Designing a minibinder against universal stress protein UspA

The target is UspA from Clostridiaceae bacterium: MNTYRSVLVCVTQQKSCERLIKAGAGLKRKDGTLYVIHVTKENWNFVDNHKDGKALEYLYNQAKSHGADLTILNSDKIPETIAQFAQHYEIELIIAGEGPKGSDNLFIKRLSSLLEGTETEIQIIPS

The starting binder is: SVLDEIEELLVELIEKLKEKTEEAREQYETMKKGIEEAKKLGPEMRRRFLRLAFLKLKGMYDKGMIDDPEIEEVIRRIDRKLAQ

Here is the predicted structure of the unmutated complex.
């Protein structure tokens, strides 16, 4: 399968998002939709926008430069939140980067399990 | 001003989301107050504040798994004005 109607890019670190977003844009059909999602366990507060504001601005600008629909959520259950989003928006392809060493497979394994039996594919983009 | 237009749309978004999600209902007064206080900021900081408020509200919409074309149209209008 060469192209997808809906691609969801999972961003865990805002400063490294460009590579993943570019990959998603390249795999998306021209008439498809590119989604970018960032799920954080920490509450973020738009009233106090010092450090968090700059990182979110960078993510916003990267997403918009590729015509992506950006979603930022606060949740303690990150794989579950992404799976619910993917089912709701009928995502065909999920893109994620490699995790840090030592945390490597749990996110992807849980996400894969939650999406079992659906048409959604998952691709891991190497560092 | 463009910032006043964005603010007006954000208030409309808050009002519509208040009817759809508990999170929006719980944060309604805080968000309305913050947007009003943002008028005291310089234009660049106000724009940044309004953009972050937009992202928060859009996040509530997406997390709520809502399918509401009127709310989606308001979201698109804000998005376009912030991109200008």
């Amino acid at each position: 399968m060469n192209t997808y109607r809906s691609v969801l890019v999972c961003v865990t670190q805002q400063k490294s998002c460009e590579r993943l977003i570019k990959a998603g844009a390249g795999l998306k059909r021209k008439d498809g939709t590119l989604y970018v999602i960032h799920v954080t366990k920490e509450n973020w507060n738009f009233v106090d926008n010092h450090k968090d504001g700059k990182a979110l601005e960078y993510l916003y600008n990267q997403a918009k430069s590729h015509g992506a629909d950006l979603t930022i959520l606060n949740s303690d259950k990150i794989p579950e939140t992404i799976a619910q989003f993917a089912q709701h928006y009928e995502i065909e392809l999920i893109i994620a980067g490699e995790g840090p060493k030592g945390s490597d497979n749990l996110f992807i394994k849980r996400l894969s399990s939650l999406l079992e039996g659906t048409e959604t594919e998952i691709q891991i983009i190497p560092s | 001003s463009v910032l006043d237009e964005i603010e007006e749309l954000l208030v409309e978004l808050i009002e519509k989301l208040k009817e759809k999600t508990e999170e929006a209902r719980e944060q309604y007064e805080t968000m309305k107050k913050g947007i009003e206080e943002a008028k005291k900021l310089g234009p660049e900081m106000r724009r940044r504040f309004l953009r972050l408020a937009f992202l928060k509200l859009k996040g509530m919409y997406d997390k709520g798994m809502i399918d509401d074309p009127e709310i989606e149209e308001v979201i698109r209008r804000i998005d376009r004005k912030l991109a200008q």

All structures and outcomes here are computed, and no affinity measurement supports them.

1. The first mutant is F49V+A83Q. Binder F49, on helix 3, lies against target loop residues F46 and V47, while A83, on helix 4, only grazes target Y60. The mutant outperforms the starting design in silico and becomes the best design so far. V49 still meets target F46, Q83 reaches target K64, and binder D79 and D67 gain hydrogen bonds to target Y60 and H88. A small hydrophobic side chain seems sufficient at 49, though either mutation could supply the gain.

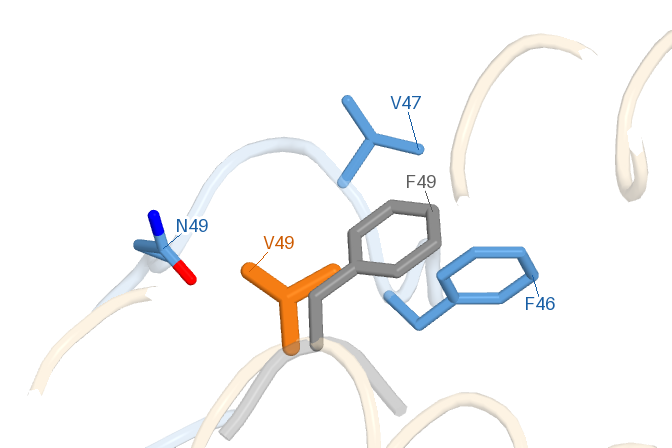
F49V beside target F46, V47 and N49, with the old side chain gray, the new one orange and target residues blue. In every panel, a dashed line is a polar contact in that particular model; the description keeps to bonds found in a majority of the models.

2. Next comes L55Y+K56E+D62E+D79E. On helix 3, L55 sits among target Y60, L70 and I72, K56 hydrogen-bonds to the backbone of target W44, and D62 to target T71 and Y89. On helix 4, D79 forms a salt bridge with target K64. This mutant underperforms the best design so far by a wide margin in silico, and its placement on the target is unreliable. Crowding by tyrosine or the charge reversal at 56 could be responsible, but neither is tested alone.

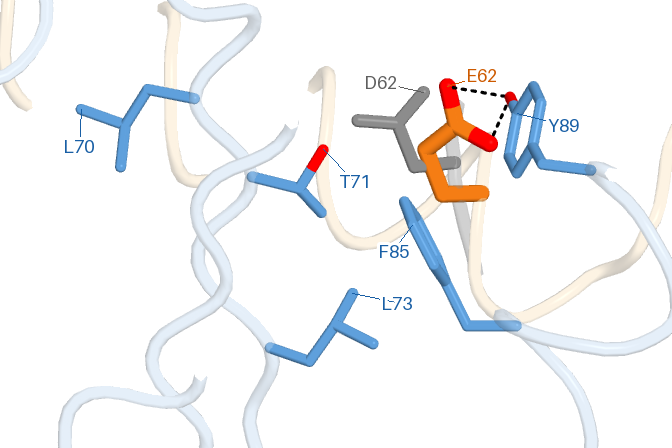
D62E with target L70, T71, L73, F85 and Y89.

3. In Q27E+G59Q, the helix 2 glutamine being replaced has no lasting target contact, and G59, on helix 3, just brushes target I72 and L73. The pair underperforms in silico. E27 stays clear of the target, while Q59 hydrogen-bonds to target W44 and rests on I72. Binder L55, however, loses target L70 and I72. A side chain at 59 may push the helix away from this strand, trading hydrophobic contact for a hydrogen bond.

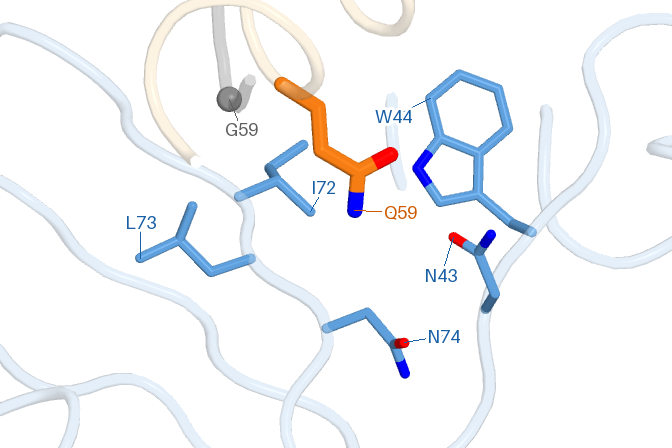
G59Q near target W44, I72, L73 and N74.

4. G34D+M45K+V49F+Q83A restores two starting residues and changes two others. Binder G34 skims target F46 and V47, M45 has no stable contact, V49 touches target F46, and Q83 touches target K64. In silico, the combination underperforms. F49 regains target V47, K45 finds no partner, and A83 leaves the interface. The reversions may undo the earlier gain, and D34 now presses a charge against hydrophobic target F46 and V47, which could also be costly.

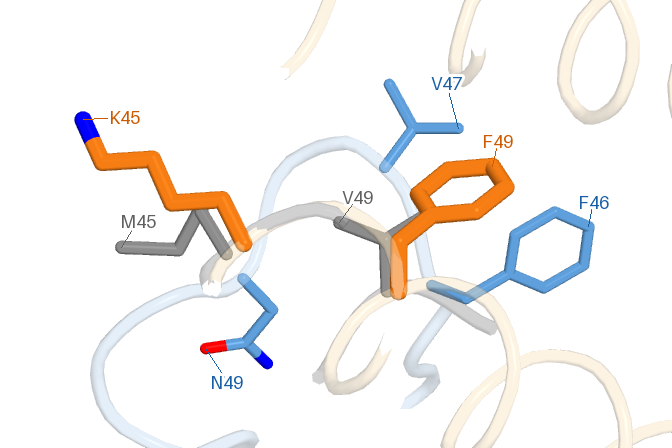
V49F and M45K beside target F46, V47 and N49.

5. Q27E+K58H pairs the same off-interface mutation with one on helix 3. Binder K58 forms a salt bridge with target D69 and hydrogen-bonds to T71 and the backbone of L70. The mutant underperforms the best design so far in silico. H58 retains only a faint contact with target L70. Shorter and mostly uncharged, histidine probably cannot replace lysine along this strand, although E27 may also contribute.

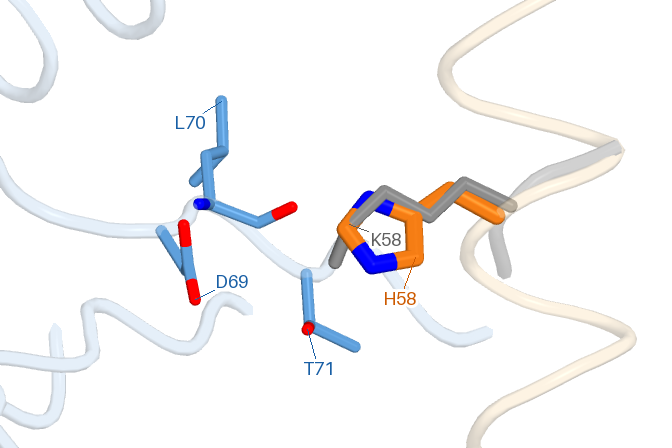
K58H facing target D69, L70 and T71.

6. K58T+G59Y changes adjacent binder residues: the lysine paired with target D69 and the glycine close to target I72 and L73. It underperforms severely in silico, with no dependable binding arrangement predicted. Threonine lacks lysine's charge and reach, and tyrosine adds a ring where there may be little room. Both explanations fit the earlier mutants at these positions.

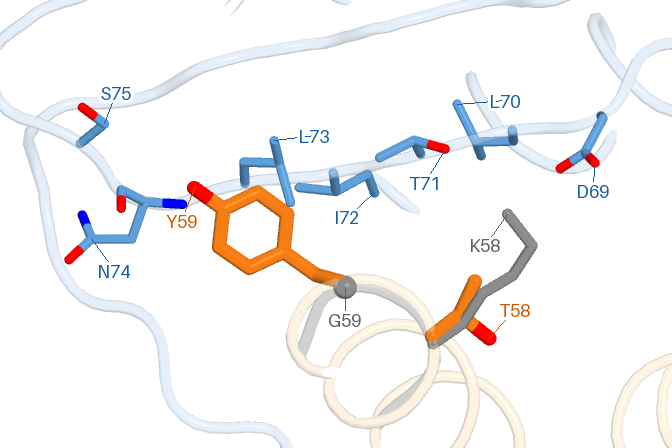
K58T and G59Y, overlaid on the earlier design's pose, along target D69 to S75.

7. Consider R51G+K56Q+M65D+Q83E. Binder R51 lies on target Y60 and pairs with E57, K56 contacts target W44, the loop residue M65 rests on target Q84 and H88, and Q83 meets target K64. Together the mutations underperform heavily in silico. G51 loses its contacts, and binder L55 loses target L70. New polar links do not compensate: Q56 bonds to the backbone of target F46, D65 to target H88, and E83 to target K64. Glycine may both uncover target Y60 and weaken helix 3, though the cause is not isolated.

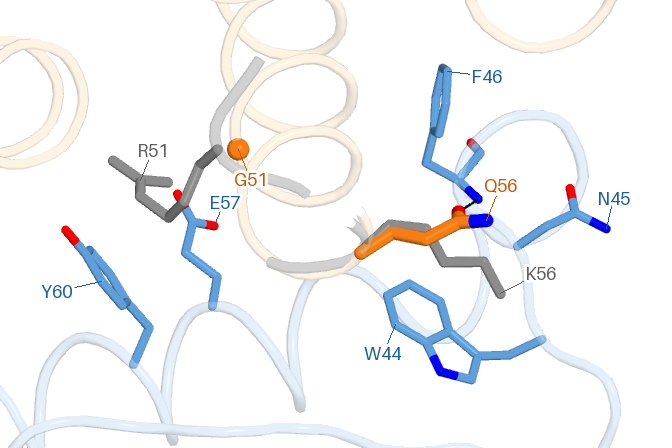
K56Q and R51G with target W44, N45, F46, E57 and Y60.

8. R48A+F54D alters two helix 3 residues. R48 forms a salt bridge with target E57, and F54 makes glancing contact with target Y60. In silico this mutant greatly underperforms, and where it would sit is uncertain. It removes a positive charge near an acidic target residue and swaps an aromatic ring for a negative charge. That ring may also support the binder's own fold.

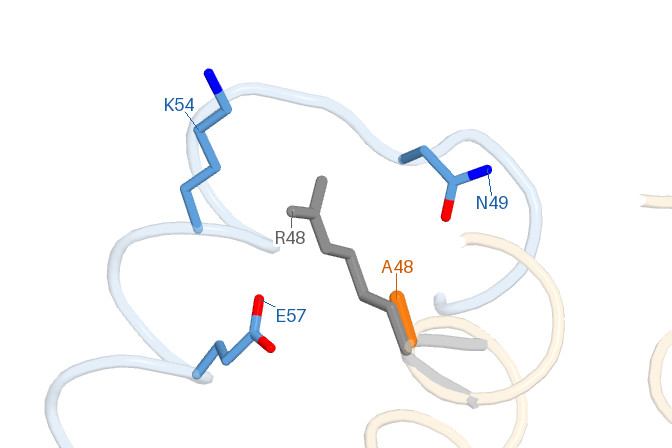
R48A, overlaid on the earlier design's pose, near target N49, K54 and E57.

9. In K56I+D62Y, the original lysine bonds to the backbone of target W44, and the aspartate bonds to target T71 and Y89 despite lying near negatively charged D69. The result underperforms by a large margin in silico. I56 still touches target W44 but cannot make the side-chain hydrogen bond. Y62 bonds to target D69 and lies against T71, F85 and Y89, giving up the aspartate's bonds. Broader contact seems a poor substitute for a compact polar fit, though either mutation could be responsible.

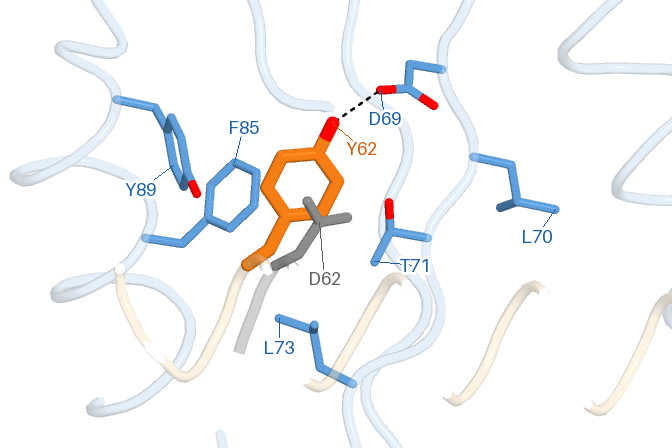
D62Y among target D69, T71, F85 and Y89.

10. Now take E19A+M31V+R51V+K63Q. E19, on helix 1, has no regular target contact, and M31, on helix 2, touches target F46. Binder R51 meets target E57 and Y60, and K63 bonds to the backbone of target N74. This mutant outperforms the best design so far in silico and takes its place. A19 remains off the interface, V31 keeps target F46, and Q63 keeps the backbone bond while adding target L73. V51 still covers target Y60, and binder R47 now joins R48 in pairing with target E57. Position 51 therefore seems not to need a charge when neighbors supply it, but the gain belongs to the whole set.

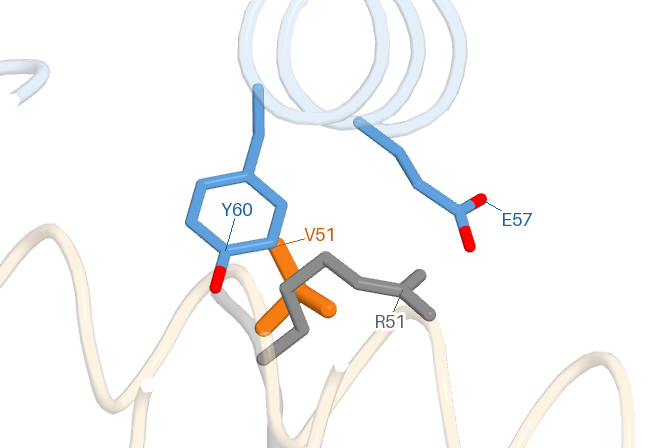
R51V beside target E57 and Y60.

11. K58F+Q63V replaces the binder lysine that engages target D69, L70 and T71 and the glutamine that engages target L73 and N74. The mutant underperforms the new best design so far in silico. F58 lies against target D69 and L70, and V63 against target L73, but both lose their polar bonds. Exposed backbone groups on the target probably favor hydrogen-bond donors over hydrophobic cover.

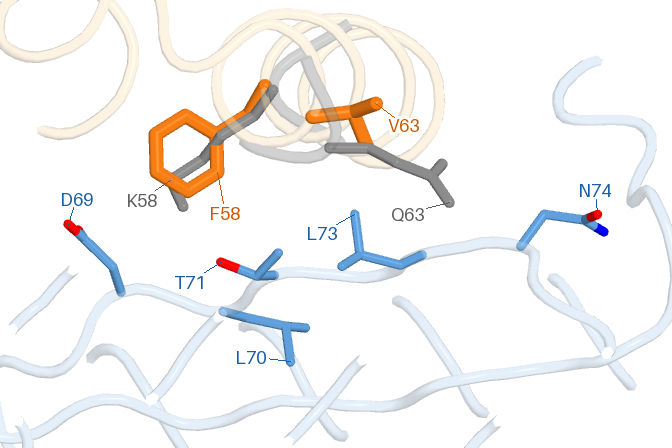
K58F and Q63V along target D69, L70, T71, L73 and N74.

12. With M65L+L82F, the residues changed are the loop methionine on target Q84 and H88 and a helix 4 leucine on target Y60. The mutant roughly matches the best design so far in silico and is not carried forward. L65 and F82 keep the same partners, suggesting that these peripheral sites accept more than one hydrophobic shape.

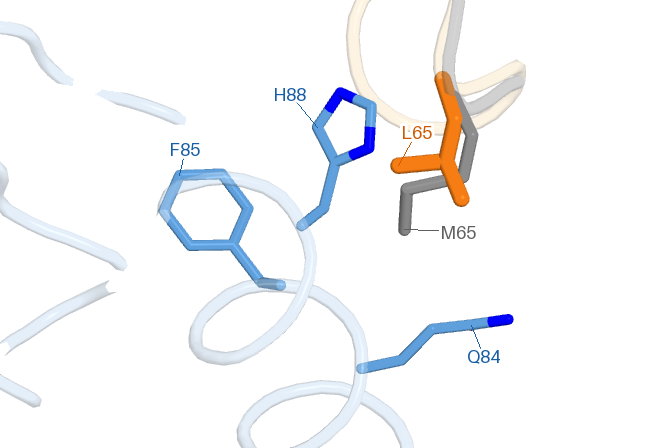
M65L against target Q84, F85 and H88.

13. M45Q+D62N follows. Binder M45 by now touches target N49, while D62 bonds to target T71 and Y89 and lies against F85. In silico the two designs are about level, and the best design so far stays. Q45 leaves the target, and N62 keeps contact with target T71 and the bond to Y89. Size and polarity may matter more than charge at 62. The bonds from binder K56 to target W44 and binder K58 to target T71 also vanish, so neither appears essential.

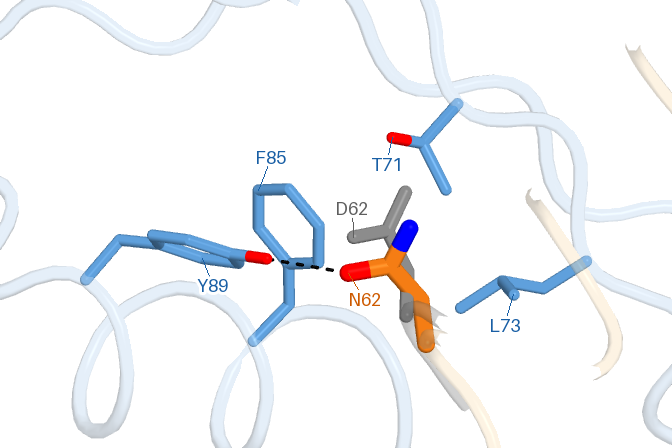
D62N with target T71, L73, F85 and Y89.

14. In G34V+K58M+D62S+Q83M, binder G34 starts at the fringe of target F46 and V47, K58 and D62 both bond to target T71, and Q83 touches target K64. The set underperforms in silico. V34 settles against target F46 and V47, while binder V49 loses F46, and M83 keeps target K64. M58 and S62 hardly reach the target. The likeliest cost is the lost polar network, since methionine has no charge and serine is probably too short.

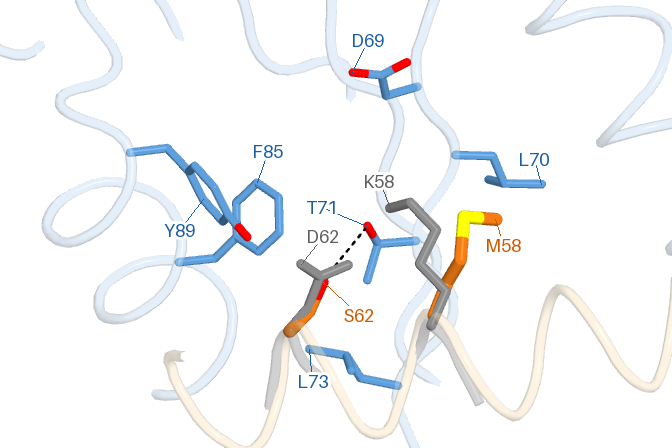
D62S and K58M near target D69, L70, T71, F85 and Y89.

15. The next mutant is V31I+L41P+R48I+L55M. Binder V31 touches target F46, and the loop residue L41 grazes target N49. Binder R48 runs along target G53, K54 and E57, and L55 sits among target Y60, L70 and I72. This combination underperforms in silico. I31 and M55 keep their partners, P41 makes no lasting contact, and I48 loses the salt bridge to target E57. That loss is a plausible cause, consistent with the R48A mutant, though proline could also distort the loop.

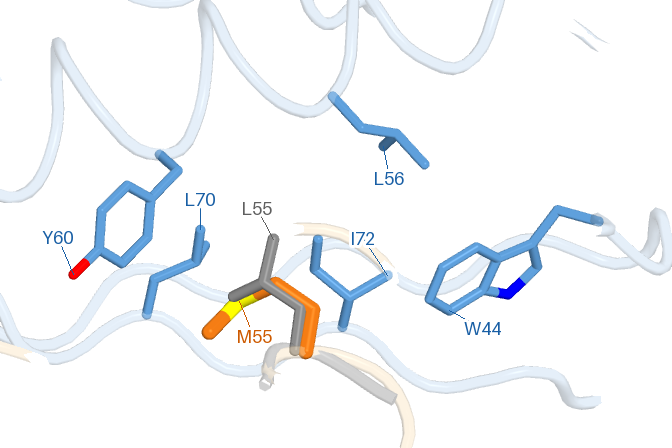
L55M among target W44, L56, Y60, L70 and I72.

16. L52F+L55M+D62M+M65E changes both central leucines. Binder L52 nestles among target W44, F46, G53 and L56, with L55 alongside on target Y60, L70 and I72. Binder D62 bonds to target T71 and Y89, and M65 covers target Q84 and H88. In silico, the mutant underperforms sharply. F52 gains target I72 but loses W44 and G53, while M55 adds target L56 and a backbone hydrogen bond with I72. M62 touches target Y35, T71, F85 and Y89 without hydrogen bonding, and E65 keeps only target H88. Extra hydrophobic contact apparently fails to offset an altered central fit and lost polar bonds.

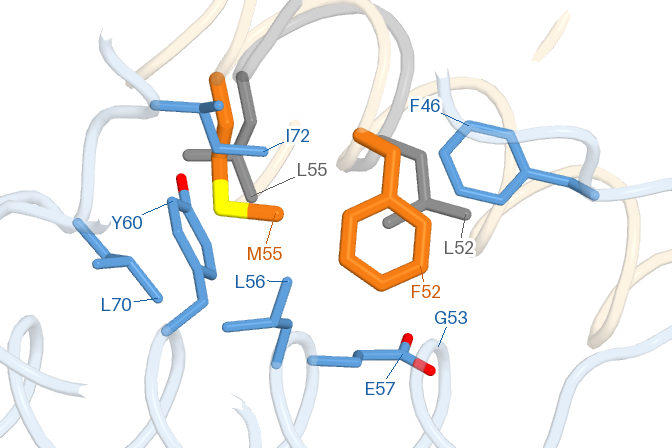
L52F and L55M with target F46, G53, L56, Y60, L70 and I72.

The best design overall is mutant 10, which carries E19A+M31V+F49V+R51V+K63Q+A83Q and has a confidently predicted interface: SVLDEIEELLVELIEKLKAKTEEAREQYETVKKGIEEAKKLGPEMRRRVLVLAFLKLKGMYDQGMIDDPEIEEVIRRIDRKLQQ

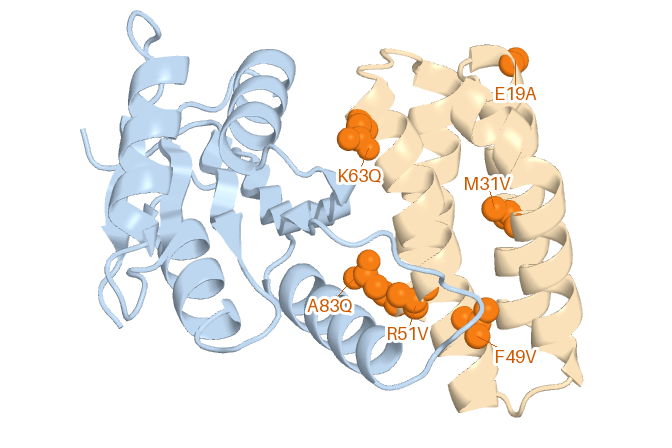
The final complex, with the target pale blue, the binder pale orange and side chains that differ from the start as orange spheres.

The predictions favor a binder whose helix 3 presents modest hydrophobic side chains, with leucines at 52 and 55 covering target W44, F46, L56, Y60, L70 and I72. Valines at binder 31 and 49 suit target F46, and valine at 51 suits target Y60. Binder 65 and 82 tolerate hydrophobic substitutions.

Around this center, the predictions favor well-placed polar groups: arginines at binder 47 and 48 for target E57, lysine at 58 for target D69 and the adjoining strand, and aspartate or asparagine at 62 for target T71 and Y89. The best design also sets K56 against target W44, Q63 against the backbone of target N74, and D79 and Q83 against target K64.

Every mutation was tested in combination, so the cautions are inferences. The predictions disfavor replacing binder R48 or K58, adding bulk at 52, 55, 59 or 62, putting glycine at 51, and placing acidic residues at 54 or 65.